Notebook: a nanobody against an insect acylphosphatase

The target was acylphosphatase from an insect (Hexapoda), a small enzyme that cleaves acyl phosphates. The binder was a nanobody, a single antibody domain that reaches its target mostly through three loops, CDR1, CDR2 and CDR3. The site posed a mixed chemical problem: greasy patches lay among acids, bases and uncharged polar groups, so a binder had to bury nonpolar surface without stranding a charge or a polar group. Every structure and every outcome below is a prediction model's opinion of the interface; nothing here was measured at the bench.

Target sequence: MSSSSSSEEGLVRVDFKVFGRVQGVFFRKFTQKEGRTLGLRGYCRNTSEGTVAGVLEGPIAKVEQMKGWLQTVGSPQSRIDRAEFSLATPIPDYSFKGLFGIERTL
Starting nanobody sequence: QVQLVESGGGLVQAGDSLRLSCAASGRTSSILYMGWFRQAPGKERERVASINVLTGRTDYADSVKGRFTISRDNAKRTLYLQMNTLKPEDTAVYYCAAWVPFSGLYWGQGTQVTVSS

Structure prediction before any mutation:
Amino acid sequence: MSSSSSSEEGLVRVDFKVFGRVQGVFFRKFTQKEGRTLGLRGYCRNTSEGTVAGVLEGPIAKVEQMKGWLQTVGSPQSRIDRAEFSLATPIPDYSFKGLFGIERTL
Amino acid sequence: QVQLVESGGGLVQAGDSLRLSCAASGRTSSILYMGWFRQAPGKERERVASINVLTGRTDYADSVKGRFTISRDNAKRTLYLQMNTLKPEDTAVYYCAAWVPFSGLYWGQGTQVTVSS
Repeated sequence: MSSSSSSEEGLVRVDFKVFGRVQGVFFRKFTQKEGRTLGLRGYCRNTSEGTVAGVLEGPIAKVEQMKGWLQTVGSPQSRIDRAEFSLATPIPDYSFKGLFGIERTL
Repeated sequence: QVQLVESGGGLVQAGDSLRLSCAASGRTSSILYMGWFRQAPGKERERVASINVLTGRTDYADSVKGRFTISRDNAKRTLYLQMNTLKPEDTAVYYCAAWVPFSGLYWGQGTQVTVSS
């Protein structure tokens, strides 16, 4: 009768930064598409250092899938040198109202 | 926890085909993505093709789309790259890679492909 006992049911947040030839190659558009396909919320943006950075929020299994995508797939014209990720932090609810988005460069 | 060994490279003429193989061993049931990368002398390593092990979805770099095909034999735990219509620009060391959730990205030692004109 009890509710779930799964350790994978909660939401997590991971911040990320992707290095390489990742600007001017539609990387953010493909990242948005994949994030939405996985049901993640968050965003990505270009940075002044030439990287793409952002936030992933969702179930840990889907976040792990997205981390794999960011390191092994990317957009067709990108060259991914490496990606950096924060530790996954449990969150009580999503910080973002809508689907995974693209934000302006700050 | 995962070991990857590539084979099938060699010296070929432009227009030829080659098939690369990557044998995976160890804790292979945990692999979520596999892929082929390549690195030519003096250049950065670039993604050639990838496959999602759960869904079978494949993705290709624009430079190889239509010429290369990635596939996987689950029973043998082997990843393949069929390379058709090879060009001198395809000359590189080709690496197999595997992504394991919570563990990271694993690389093979590479296999040389040389395409002469």

Residues are numbered sequentially along each chain as shown. On the target, the helical part of the site offered nonpolar I60, W69 and V73, acidic E34 and E64, basic K67, and polar Q65, Q71 and T72. Nearby lay R79 and D81 on a strand and a polar loop from S75 to S78. In the starting model, the binder's CDR1 and CDR3 covered much of the helical surface, and its R57 in CDR2 formed a salt bridge with target E34. Each round below changed the best design so far, called the reference.

1. Round 1 made one mutation in CDR1, Y to P at position 33. The modelled interaction got weaker, and the starting design stayed the reference. Y33 had lain against target Q65, G68, W69 and V73, and its side chain had hydrogen-bonded to the backbone of Q65. With P33 the model settled on no reliable interface. Proline has neither an aromatic ring nor a hydroxyl, which probably left this patch poorly filled.

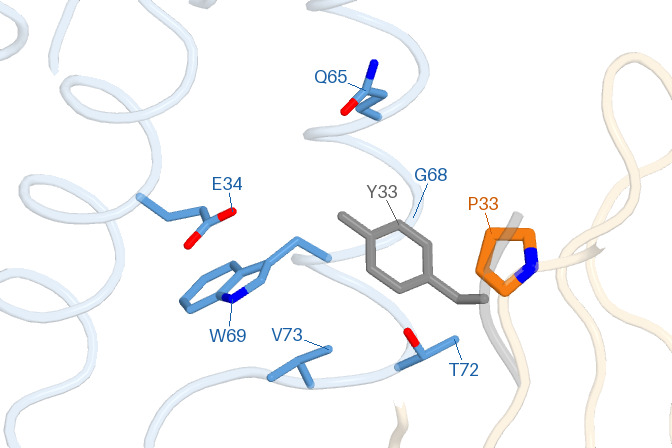
Y33P in CDR1, laid onto the earlier design's pose, with the old side chain gray, the new one orange and target residues including Q65, G68, W69 and V73 blue. Only one of the repeated predictions is pictured each time, with dashes for its possible hydrogen bonds; some don't hold up in repeat predictions, and the text doesn't count them.

2. Round 2 combined Y to V at position 33 in CDR1 with P to K at 101 and F to N at 102, both in CDR3. Together they were computed to be unfavorable, so the reference did not change. Y33 had made the contacts described above. P101 had only grazed target E64, while F102 had sat against I60 and E64 and hydrogen-bonded to E64 through its own backbone. None of these contacts could be placed with confidence afterwards. Two aromatic side chains were lost at once, a likely cost, but the round could not say which mutation mattered most.

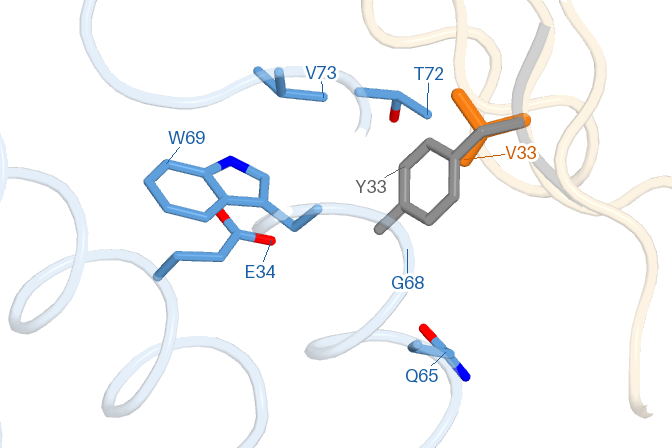
Y33V in CDR1, laid onto the earlier design's pose, near target Q65, G68, W69 and V73.

3. Round 3 changed F to S at position 102 in CDR3, alone. The prediction was a weaker interaction, and the mutation was dropped. F102 had covered target I60 and part of E64, with its backbone bonded to E64; S102 gave no dependable interface. Serine is small and polar, so it presumably could not replace the nonpolar surface that phenylalanine had set against I60.

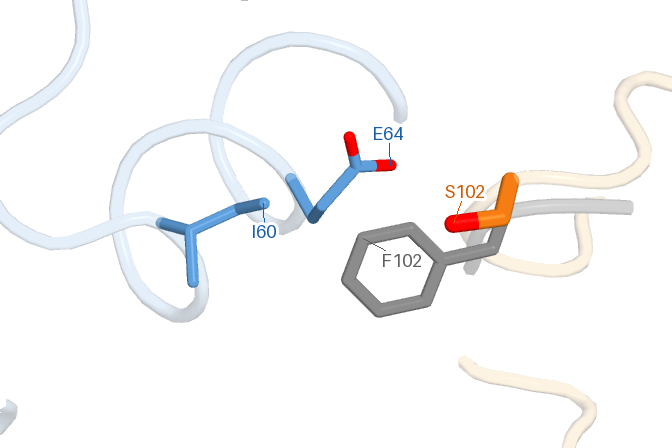
F102S in CDR3, beside target I60 and E64.

4. Round 4 paired D to V at position 59, at the end of CDR2, with W to D at 99 in CDR3. This pair, too, was modelled as weaker than the reference and was not kept. D59 had touched target V73. W99 had spread over K67, G68 and Q71, and its side chain had hydrogen-bonded to the backbone of E64. The model lost confidence in both sets of contacts. Placing an acid near E64 in place of a large aromatic ring was probably harmful, though D59V was never separated from it.

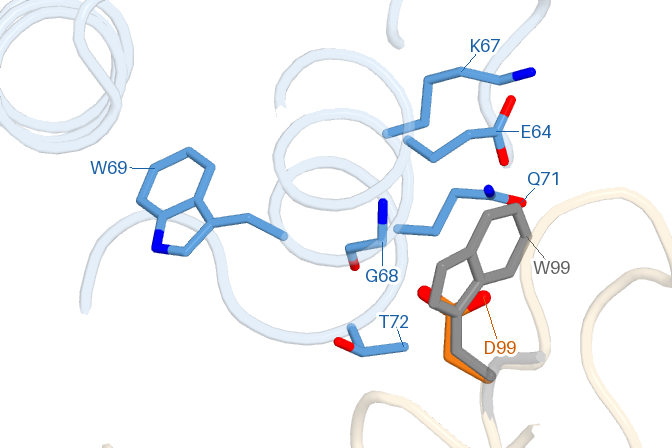
W99D in CDR3, laid onto the earlier design's pose, near target E64, K67, G68 and Q71.

5. Round 5 tested P to K at position 101 in CDR3 by itself. The modelled interaction became much stronger, and K101 was carried forward in a new reference. P101 had made only marginal contact with target E64, whereas K101 rested firmly against it, and the binder's L32 in CDR1 now reached E64 as well. A positive side chain beside an acidic one is the plausible reason. The same mutation had been part of round 2, where it did not make up for the changes at 33 and 102.

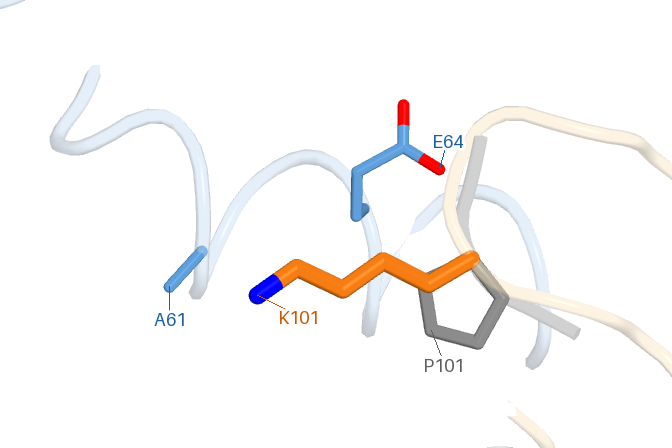
P101K in CDR3, next to target A61 and E64.

6. Round 6 altered two neighbors in CDR1, L to P at position 32 and Y to H at 33. The pair was computed to be strongly unfavorable, and the reference from round 5 stood. L32 had lain on target E64 and Q65; Y33 had kept its hydrogen bond to the backbone of Q65 and its contacts with G68, W69 and V73. No trustworthy interface remained. Both replacements are smaller than the originals, which may have cost buried surface, but their separate effects are unknown.

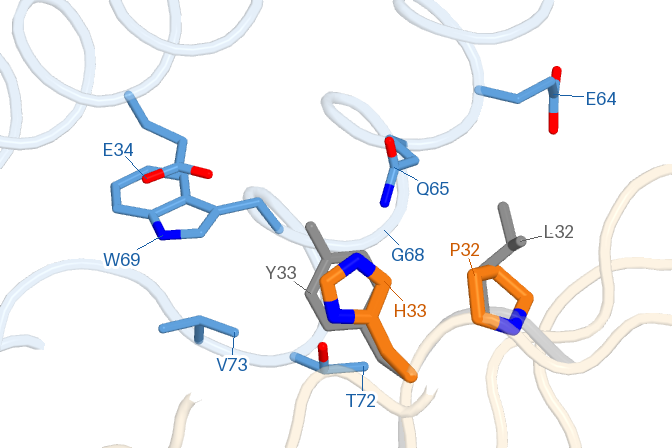
L32P and Y33H in CDR1, laid onto the earlier design's pose, near target E64, Q65, G68, W69 and V73.

7. Round 7 replaced W with Q at position 99 in CDR3. A large predicted loss followed, and W99 was retained. In the reference it had covered target K67, G68 and Q71, touched F85, and hydrogen-bonded to the backbone of E64. With Q99 none of this was modelled reliably. Glutamine can still form hydrogen bonds, so the missing aromatic surface is the likelier explanation.

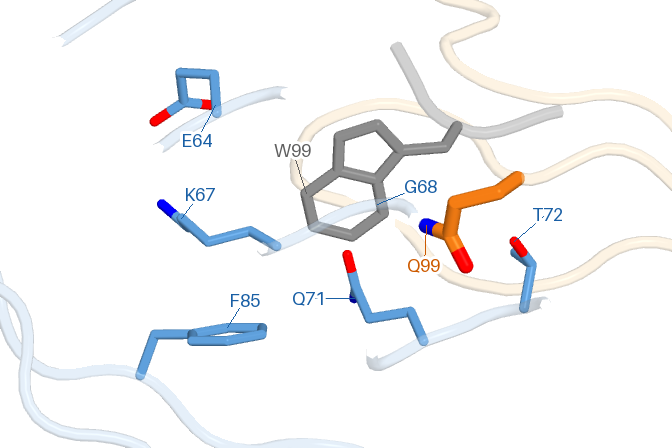
W99Q in CDR3, among target E64, K67, G68, Q71 and F85.

8. Round 8 joined Y to I at position 33 in CDR1 with L to Y at 105 in CDR3. The modelled interaction was far weaker, and neither mutation was kept. Y33 had held the Q65, G68, W69 and V73 patch of the target, while L105 had touched Q71. Neither replacement was placed confidently. Isoleucine is greasy but lacks tyrosine's ring and hydroxyl, a possible cause; the share owed to Y105 could not be told.

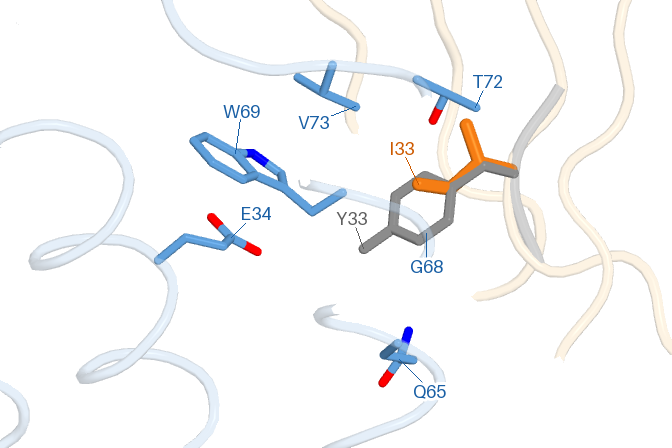
Y33I in CDR1, laid onto the earlier design's pose, near target Q65, G68, W69 and V73.

9. Round 9 brought together L to K at position 54 in CDR2 and F to G at 102 in CDR3. Once more the prediction fell sharply, leaving the reference as it was. L54 had made only slight contact with target Q65, but F102 had lain on I60 and E64. The variant had no interface the model trusted. Glycine has no side chain to cover I60, which probably contributed, although the new charge at 54 may have hurt as well.

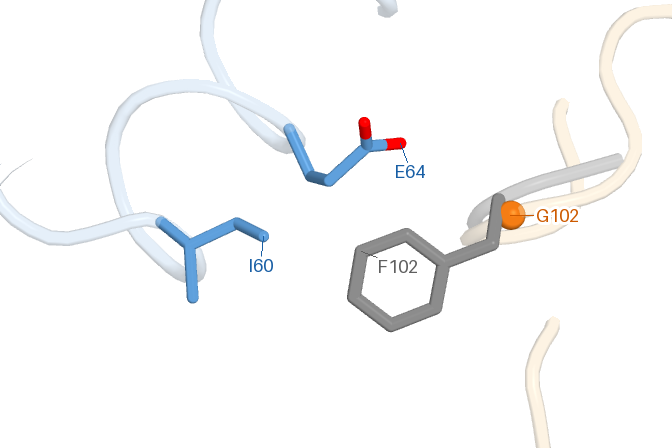
F102G in CDR3, laid onto the earlier design's pose, beside target I60 and E64.

10. Round 10 made a single CDR1 mutation, L to T at position 32. It was computed to be strongly unfavorable, and L32 stayed. That leucine had rested on target E64 and Q65; T32 yielded no confident contacts. Threonine is smaller and more polar, so it likely covered less of the surface there.

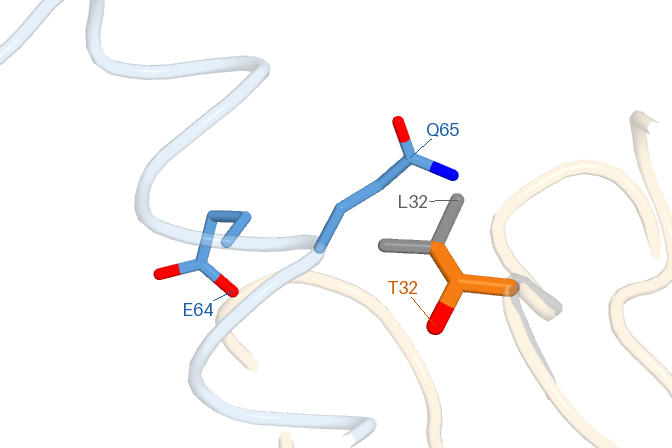
L32T in CDR1, laid onto the earlier design's pose, near target E64 and Q65.

11. Round 11 changed three positions: Y to I at 33 in CDR1, and S to T at 50 and R to S at 57 in CDR2. The predicted interaction was much weaker, and all three were set aside. Besides the Y33 contacts, the reference had a salt bridge from R57 to target E34, while S50 only brushed T72 and V73. None of these was recovered with confidence. Serine carries no charge to pair with E34, a probable loss, but the round did not show how the damage was divided.

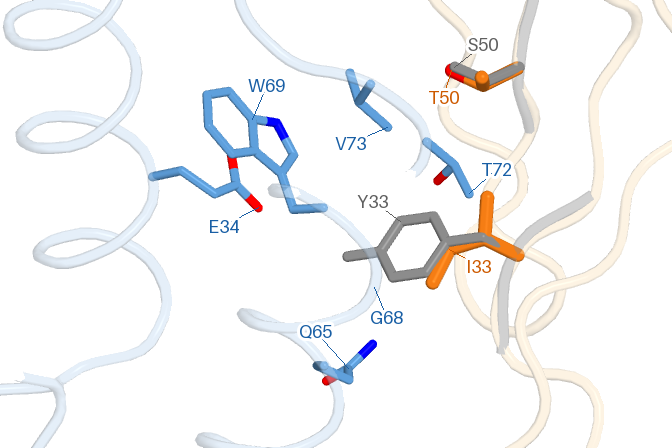
Y33I in CDR1 and S50T in CDR2, laid onto the earlier design's pose, near target Q65, G68, W69, T72 and V73.

12. Round 12 mutated three CDR3 positions: W to F at 99, K to P at 101 and F to G at 102. The modelled interaction weakened, so the reference held. This time the interface itself was still modelled. F99 kept target K67, G68 and Q71 but lost the hydrogen bond to E64 and the touch on F85. P101 still met E64, and G102 kept its backbone bond to E64 but no longer covered I60. The binder's L32 also let go of E64. Lost nonpolar cover and lost polar contact both fit the result, with no way to rank them.

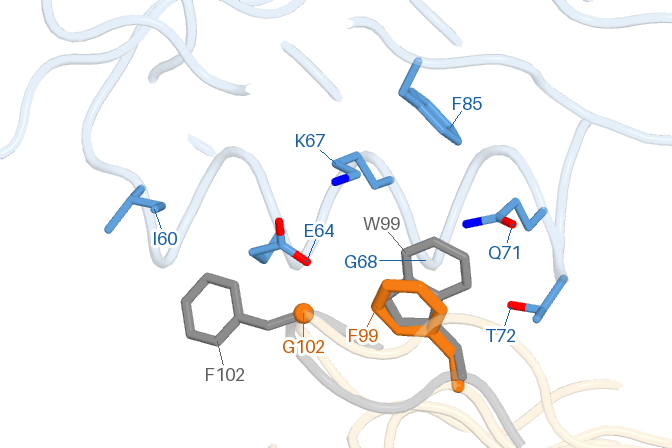
W99F and F102G in CDR3, near target I60, E64, K67, G68, Q71 and F85.

13. Round 13 paired D to F at position 59, at the end of CDR2, with L to M at 105 in CDR3. The combination was computed to be favorable, and both mutations entered the reference. F59 still lay on target V73, now with a nonpolar ring instead of an acid, a chemically better match. M105 touched T72 as well as Q71. Elsewhere, S50 gained a hydrogen bond to the backbone of T72, N52 gained one to Q65, and Y33 gave up its bond to the Q65 backbone while reaching T72. Which mutation deserved more credit stayed open.

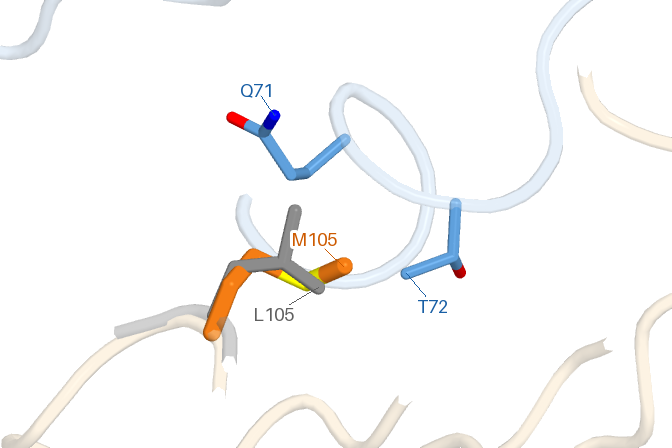
L105M in CDR3, next to target Q71 and T72.

14. Round 14 altered CDR3 at three places: K to R at position 101, F to Y at 102 and M to S at 105. The predicted interaction collapsed, and the reference was unchanged. K101 had lain on target E64, F102 on I60 and E64, and M105 on Q71 and T72; no contact was modelled reliably in the variant. Arginine keeps the positive charge and tyrosine keeps the ring, so M105's lost nonpolar bulk is one suspect, but the contacts do not settle it.

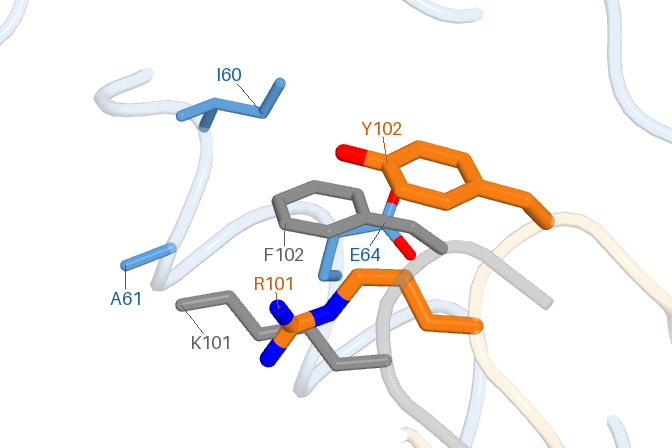
K101R and F102Y in CDR3, beside target I60, A61 and E64.

15. Round 15 substituted R for S at position 50 in CDR2. This was modelled as far weaker, and S50 remained. Its side chain had hydrogen-bonded to the backbone of target T72, a contact not confidently seen with R50. Arginine is much larger and charged, and probably did not fit where a small hydroxyl had.

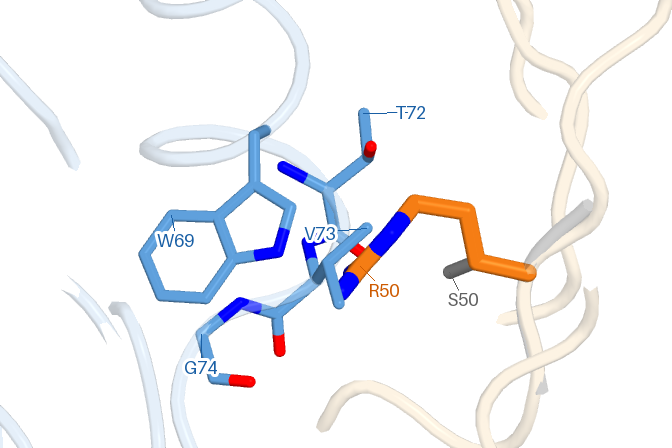
S50R in CDR2, laid onto the earlier design's pose, near target T72, V73 and G74.

16. Round 16 combined T to S at position 55 in CDR2 with W to Y at 99 and V to A at 100 in CDR3. The modelled interaction got stronger, and all three were carried forward. Positions 55 and 100 had no steady target contact before or after. Y99 still covered target K67, G68 and Q71, and it bonded to E64 itself rather than to its backbone, though the touch on F85 was gone. S50 also settled against T72. Tyrosine offers both a ring and a hydroxyl, which may explain the gain, but the three mutations were not tested apart.

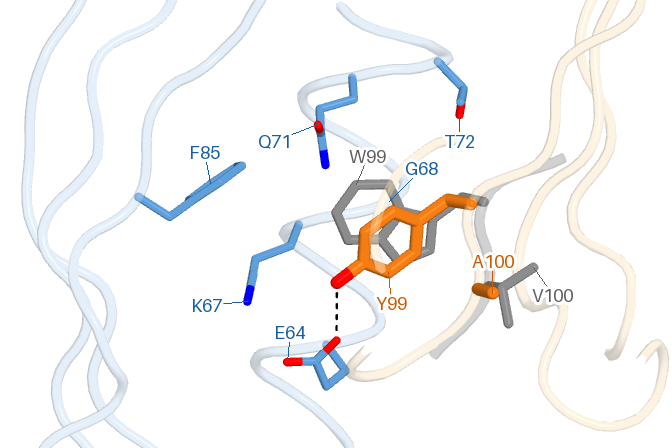
W99Y and V100A in CDR3, near target E64, K67, G68, Q71 and F85.

17. Round 17 returned to position 50 in CDR2 with S to T alone. The prediction was essentially level with the reference, which was left in place. T50 kept the hydrogen bond to the backbone of target T72 and added contact with V73. Y33 bonded to Q65 again, and the binder's framework F37 touched T72. Threonine keeps serine's hydroxyl and adds little bulk, which fits the near tie; why the extra contacts brought no predicted gain is not clear.

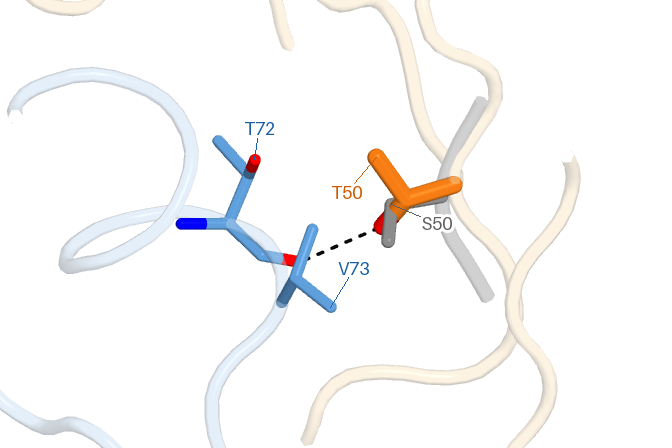
S50T in CDR2, next to target T72 and V73.

The design from round 16 therefore finished as the overall best, with a much stronger predicted interaction than the starting nanobody.

Final nanobody sequence: QVQLVESGGGLVQAGDSLRLSCAASGRTSSILYMGWFRQAPGKERERVASINVLSGRTFYADSVKGRFTISRDNAKRTLYLQMNTLKPEDTAVYYCAAYAKFSGMYWGQGTQVTVSS

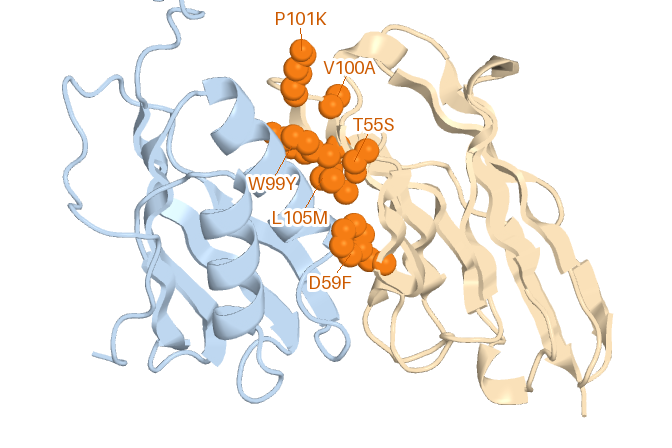
The whole final complex, with the target pale blue, the binder pale orange and the side chains that differ from the start shown as orange spheres.

Taken together, the predictions favor a binder that matches this target's mixed surface patch by patch. At position 33 they favor tyrosine against target G68, W69, T72 and V73. Proline alone was unfavorable there, and V, H and I appeared only in losing combinations. The tyrosine's hydrogen bond to Q65 seems dispensable, since the final model lacks it. At 32, leucine's nonpolar bulk suits E64 and Q65, and threonine was a poor substitute.

In CDR3, position 99 appears to want an aromatic ring that can also hydrogen-bond near E64. Tyrosine and tryptophan both served, and glutamine did not. Position 102 favors phenylalanine over I60; serine alone weakened the prediction, while the case against N, G and Y is less certain because other mutations came with them. Lysine at 101, beside acidic E64, has the clearest support of any change, having been favorable by itself. Methionine at 105 looks suitable against Q71 and T72, but it was tested only in company.

In CDR2, position 50 calls for a small side chain with a hydroxyl: serine and threonine were nearly equal, and arginine was strongly unfavorable. Phenylalanine at 59 suits V73, though its gain was shared with M105. R57 is worth keeping for its salt bridge with E34, even though its only replacement came alongside others. One blemish remained untested: the binder's framework E44 lies against R79 but also sits near the like-charged D81. For this target, then, the predictions advise against trading the central aromatic residues for small or polar ones, and against forcing a large charged side chain into the tight spot beside T72.